Reading a nanobody interface, substitution by substitution

A phenylalanine sits almost at the start of the target, an Impact N-terminal domain-containing protein from Mycoplasmopsis, and the starting binder, a 116-residue nanobody, gathers hydrophobic side chains around it. All structures and binding outcomes here are computed predictions, and none comes from an assay.

Target sequence: MFITKELIVKKSRFVSHLIDLSHMKIENVNAEVKSIINNFKIKNKKASHVVYGFIYNKNNTEIIGFSDDKEPKNTAGKPIYELLKLKNKNNLLIVIVRFYGGIKLGSGGLIKAYRQSANLLFSE

Starting nanobody: QLQLVESGGGLVQAGGSLRLSCTASGSASAMGWFRQGPGKEREFVAVIIITAGVTYYVDSVKGRFTISRDNAKNTLYLQMNSLKSEDTAVYYCAASTLRGSPRPYWGKGTRVTVSS

Backbone model:
């Protein structure tokens, strides 16, 4: 499963991507996520940030991770991860690529923007 | 509504090659391939995330399959080399769009049979 959505907030562009992890082996998931994120960064050098959050759950073993990628601590990756938990989602990675638009959002604004950007992946 | 038409499936000997095509009726933000073998669930094969320029493959096809796209023709390709009997499946094109439903659009599928 792969889904991509776009959100614009105060001229910043947030492009969210939903990536299915269910085909990954439990021993490989962290390394595969790191490889995916690195590929996003290499392909999007003009992006201001490449953030992510994921939950992987197989055989009663849960592995989670998130990253702000130089956004202020816990303003991007953690909101994405928390949305996955709130929606009871498993075996999914969300990657959000942000292109800074020249207008600062503040920490509260960033949390809301990243959560809203991730939420588009599940909204009709 | 985005429509997807696959082609290029057929019978091929193990070790051989085949190229699948998928033409989309409009713009997509991501396009990819899934496959369903006999008695199995549909599984991910490869994707191009068009908005990010990122490709990703399932481990079992890395180094053998190459996904690519012709932007002018809205056509996705899957070049399949060094084919194995376990690659036998119906191959489905899938796509997503930046706006509208979060559910992916699916093609009807094209059958690939790899004989030993």

Numbering is sequential along each chain and follows no antibody scheme. Every substitution is in the binder, and each step is made from, and compared with, the best design so far, called the incumbent.

Is P102->S, in the third binding loop, beneficial, detrimental or neutral? Prediction: beneficial. Proline rests against target S123 and E124. Serine touches target I3 and hydrogen-bonds to the backbone of L120, L121 and S123, at the end of a helix. Its hydroxyl and backbone NH, both absent from proline, probably suit the carbonyls there. S102 joins the incumbent.

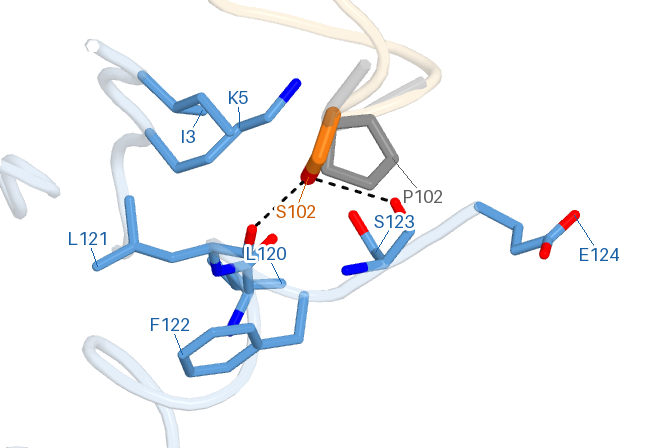
P102->S beside target L120 to E124, with the old side chain gray, the new one orange and target residues blue. These views use one predicted model apiece and draw its polar contacts as dashes; some don't hold up in repeat predictions, and the text doesn't count them.

What does S102->Y mean for binding? Prediction: reduced binding, so serine stays. Tyrosine hydrogen-bonds to target E124 but gives up the backbone bonds, probably because its hydroxyl sits too far out.

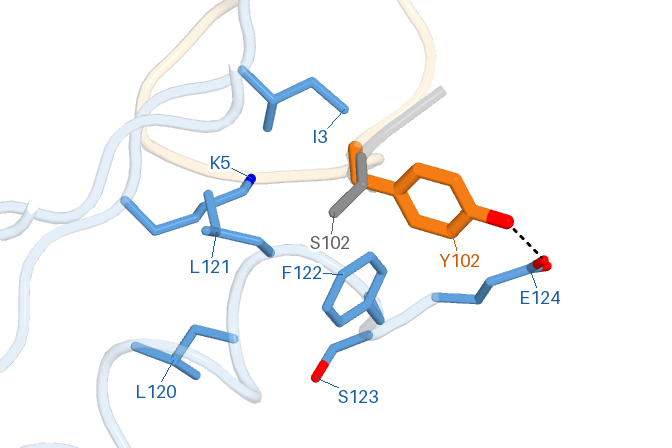
S102->Y beside target I3 and L120 to E124.

Is A30->N, in the first loop, bad news? Prediction: no, binding improves. Alanine merely touches target F2. Asparagine keeps that contact and hydrogen-bonds to the F2 backbone and to T4, apparently outweighing losses elsewhere, including the salt bridge from binder K62 to target E32. N30 is kept.

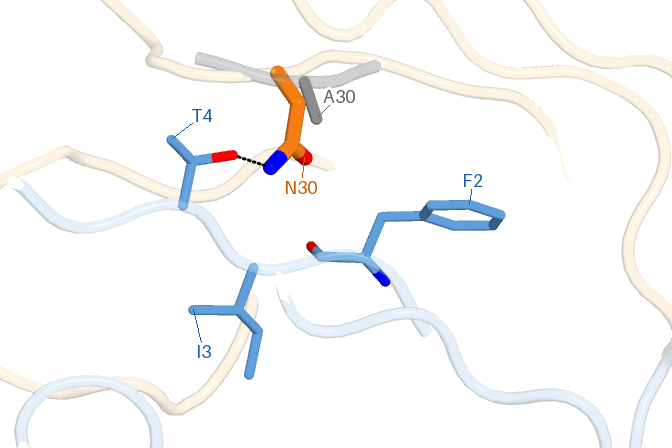
A30->N beside target F2, I3 and T4.

Which label fits A52->H, in the second loop, together with S102->F? Prediction: strongly detrimental, and both are dropped. Binder A52 lies against target H17 and F40, and S102 holds the helix end. With the larger rings, the complex cannot be modelled reliably. Crowding is plausible, but neither substitution can be blamed alone.

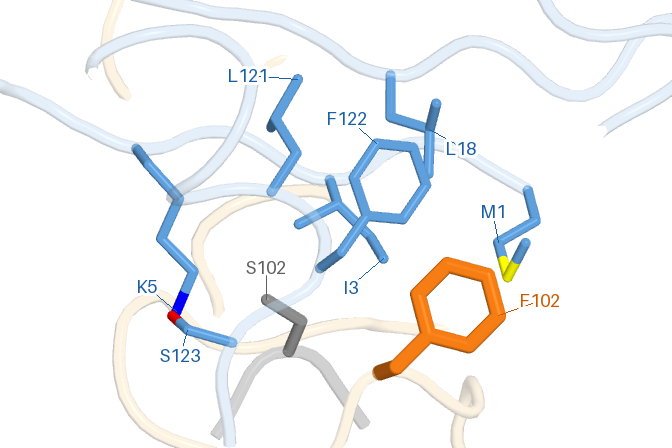
S102->F near target I3, L121, F122 and S123.

How does binding respond to S29->H with L98->E? Prediction: it falls sharply, and the incumbent stands. Both original residues touch target T4, and the leucine also meets K5. The variant has no dependable placement, so contacts cannot explain the result.

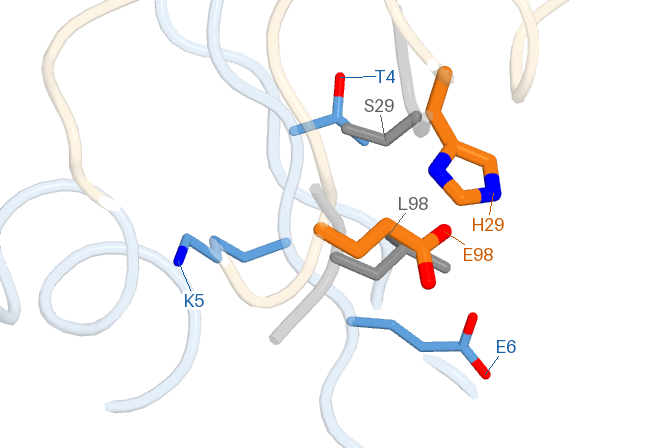
S29->H and L98->E near target T4, K5 and E6.

Does S102->P hurt, now that N30 is present? Prediction: yes, binding suffers. Proline touches target I3, S123 and E124 but loses the hydrogen bonds at the helix end. A new bond from binder S101 to target E124 seems not to compensate, and serine stays.

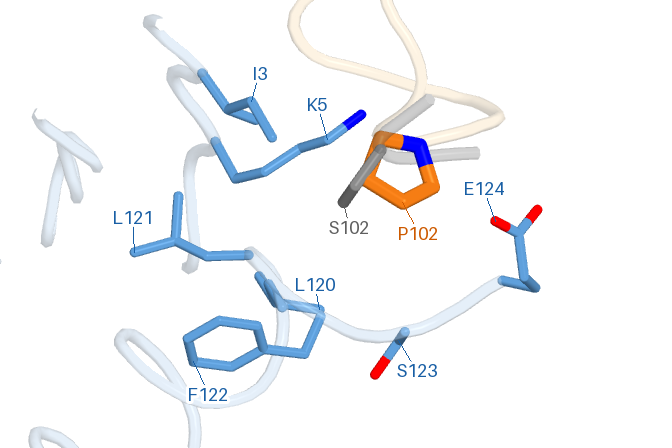
S102->P beside target I3 and L120 to E124.

Is V54->S with S101->G beneficial, detrimental or neutral? Prediction: strongly detrimental, so neither is kept. Valine lies against N39, F40 and K43 on a target helix, whereas serine only grazes N39. Glycine keeps the backbone bond to target K5, but binder A52 and S102 lose hydrogen bonds. Lost packing, a looser loop or both could be responsible.

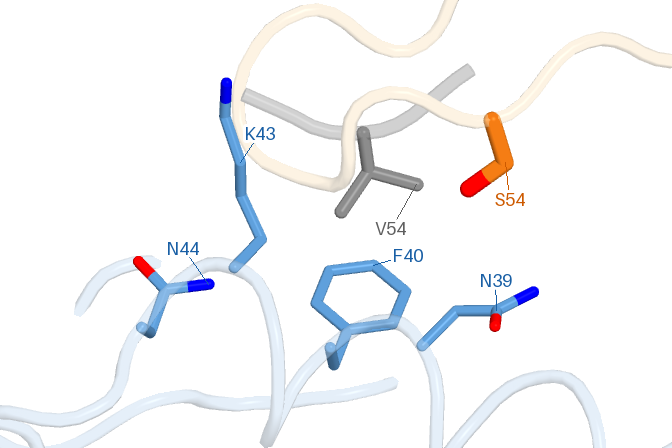
V54->S beside target N39, F40, K43 and N44.

What follows from V54->L with L98->I? Prediction: enhanced binding, and both enter the incumbent. Leucine meets the same helix residues as valine, while isoleucine extends its contact from target T4 and K5 to E6. Binder R99 gains a salt bridge to target E6, and binder S29 a bond to the T4 backbone. The fit may be closer, though the credit cannot be divided.

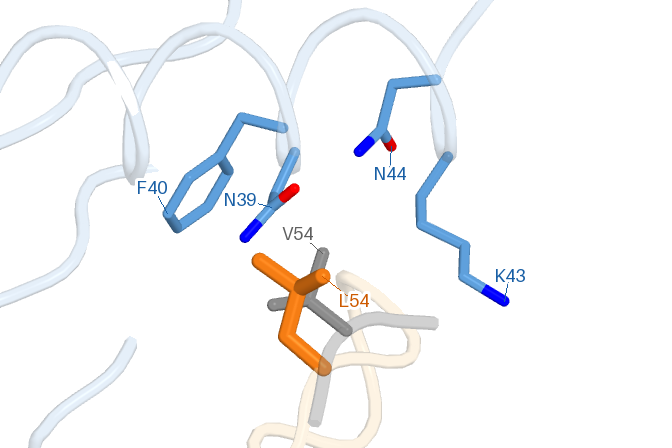
V54->L beside target N39, F40, K43 and N44.

Is Y56->I, just past the second loop, bad news? Prediction: no, it is about neutral, and tyrosine stays. Contact shifts from target I36 to I19. The salt bridge from binder K62 to target E32 returns while that from binder R99 to target E6 goes, so gains and losses may cancel.

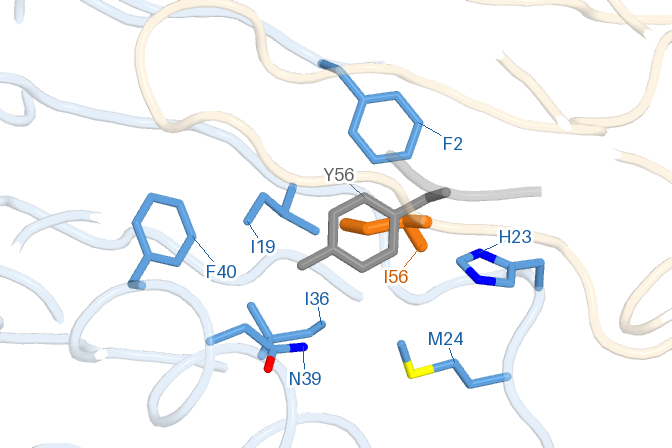
Y56->I among target F2, I19, M24 and I36.

Which label suits G100->N? Prediction: strongly detrimental, so glycine remains. Its backbone hydrogen-bonds to target K5, which asparagine hardly reaches. Binder T97 also loses its bond to K5, and R99 its salt bridge. The loop may need a shape that glycine adopts most easily.

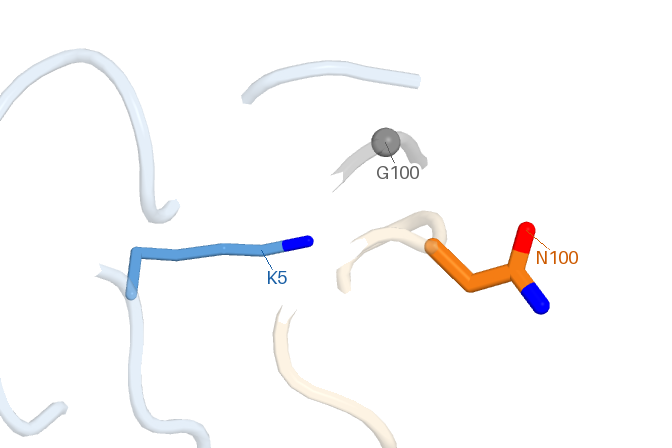
G100->N beside target K5.

What is the consequence of I98->N? Prediction: reduced binding, and isoleucine stays. Packing along target T4, K5 and E6 gives way to hydrogen bonds with E6, and binder R99 loses its salt bridge. New polar bonds apparently do not repay those losses.

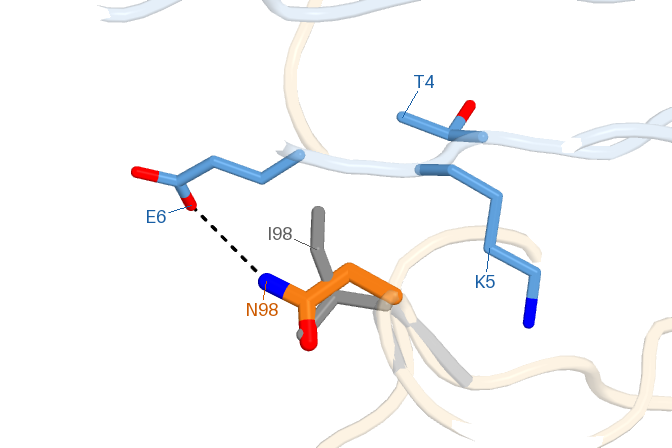
I98->N beside target T4, K5 and E6.

Does G100->E spell trouble? Prediction: yes, binding suffers greatly, and it is dropped. Glutamate loses the bond to target K5 and finds no lasting partner, while contacts shift as far away as binder L54. This again suggests that the loop tolerates a side chain here poorly.

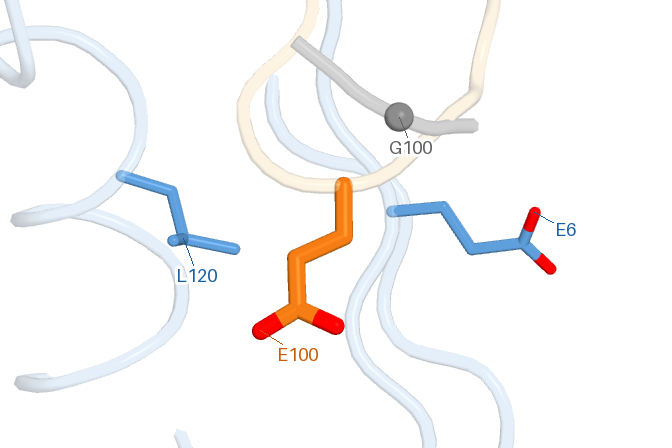
G100->E near target E6 and L120, with the old binder laid onto the new pose.

Is S96->V, early in the third loop, beneficial, detrimental or neutral? Prediction: beneficial. Serine only brushes target F2, I3 and T4, whereas valine settles against M1 and I3, greasy neighbours that probably favor a nonpolar partner. Binder A94 also gains contact with target M1, and Y56 with F2. V96 is carried forward.

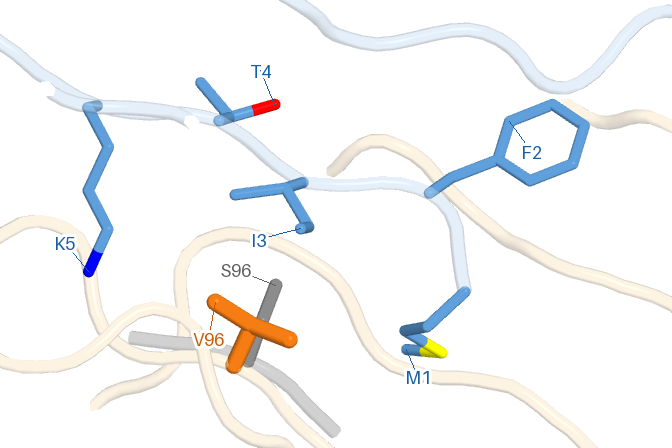
S96->V beside target M1 to K5.

What does S102->P do in this new incumbent? Prediction: it reduces binding, so serine stays. Proline lies against target I3, L121, F122 and S123, but that packing seems a poor exchange for serine's hydrogen bonds.

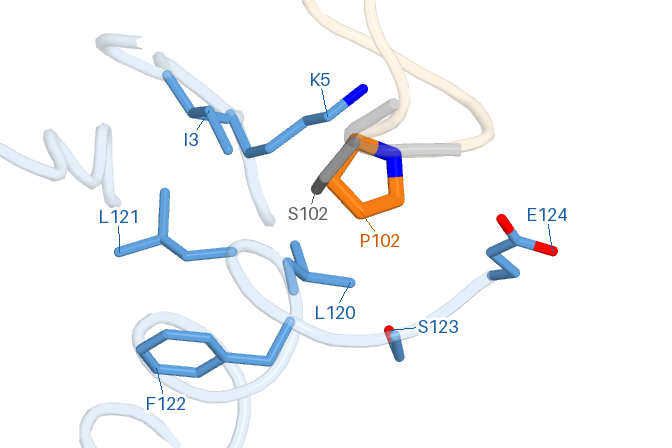
S102->P beside target I3 and L120 to E124.

Is Y56->A bad news? Prediction: yes, binding weakens, and tyrosine is retained. Tyrosine now spans target F2 and M24, while alanine reaches only F2. Since isoleucine is tolerated in an earlier incumbent, hydrophobic bulk may matter more than the ring itself.

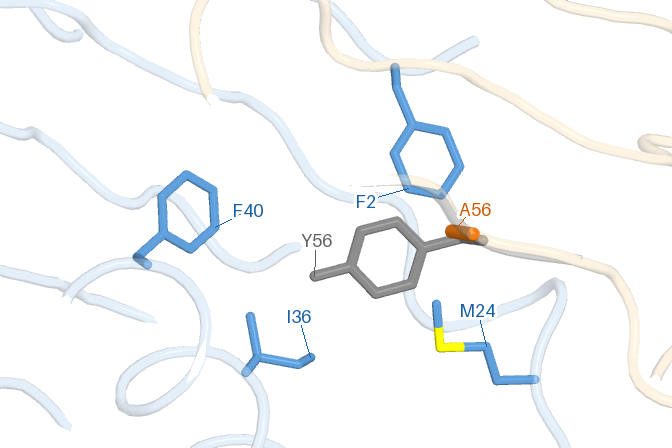
Y56->A among target F2, M24, I36 and F40.

How would you label S102->G? Prediction: strongly detrimental, and it is discarded. Serine bonds to the helix end, but the glycine variant yields no trustworthy pose to inspect. Losing the hydroxyl and loosening the loop are possible causes.

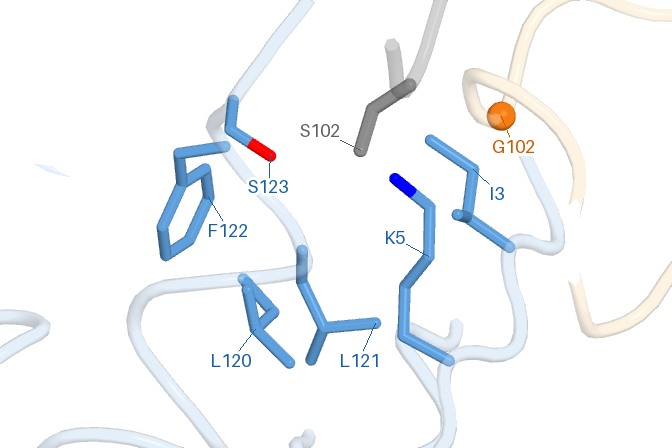
S102->G near target I3 and L120 to S123.

How does S29->N affect binding? Prediction: it greatly reduces it, so serine stays. Asparagine still touches and hydrogen-bonds to target T4, but loses serine's bond to that residue's backbone. Binder T51 also loses T4, and R99 its bond to K5, so the longer side chain may displace neighbouring loops.

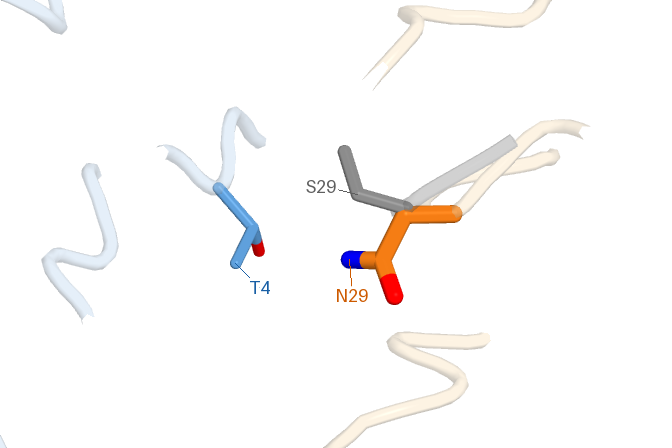
S29->N beside target T4.

Does S101->T do any harm? Prediction: no, binding is essentially unaltered, and the incumbent stands. Either residue bonds to target K5 through its backbone, which may be why the extra methyl matters little.

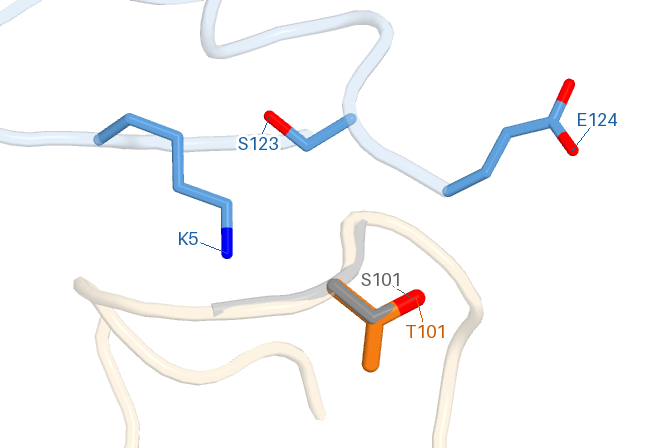
S101->T near target K5, S123 and E124.

Is I49->Y, at the start of the second loop, beneficial, detrimental or neutral? Prediction: detrimental, so isoleucine stays. It only skims the target, whereas tyrosine presses on F2, H17 and I19 and bonds to the L18 backbone. Yet binder F34, F44 and T51 lose contacts, suggesting that the ring props the surfaces apart.

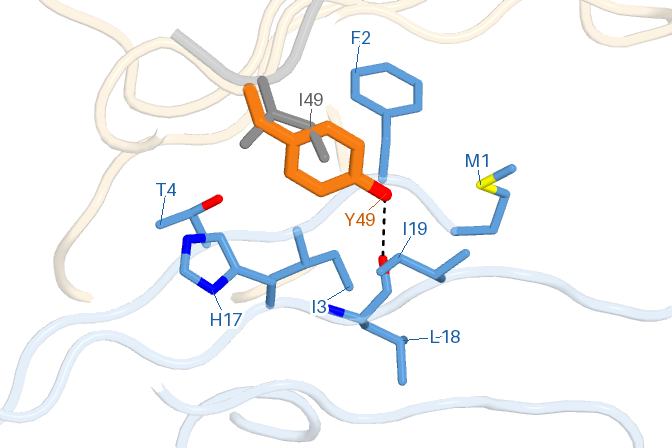
I49->Y among target F2, H17, L18 and I19.

The best design overall carries A30->N, V54->L, S96->V, L98->I and P102->S. It is predicted to bind far better than the start, with a confidently modelled interface.

Final nanobody: QLQLVESGGGLVQAGGSLRLSCTASGSASNMGWFRQGPGKEREFVAVIIITAGLTYYVDSVKGRFTISRDNAKNTLYLQMNSLKSEDTAVYYCAAVTIRGSSRPYWGKGTRVTVSS

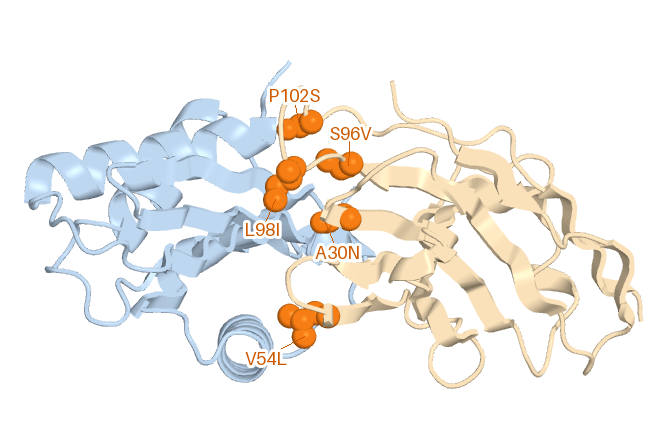
The whole final complex, with the target pale blue, the binder pale orange and side chains that differ from the start as orange spheres.

The predictions favor a binder that grips the target's opening stretch, M1 to E6. On the binder, that means serine at 29 and asparagine at 30 to bond to the target backbone, and branched hydrophobic residues at 96 and 98. Glycine at 100 appears to let the third loop turn its backbone toward target K5, while binder R99 pairs with target E6.

Around that grip, the predictions favor serine at binder position 102 for the target's helix end, an aliphatic residue at 54 against target F40, and hydrophobic bulk at 56. Position 101 accepts serine or threonine. They disfavor replacing S102 or G100, putting asparagine at 29 or 98, trimming 56 to alanine, and enlarging 49 to tyrosine, where new local contacts come with losses elsewhere.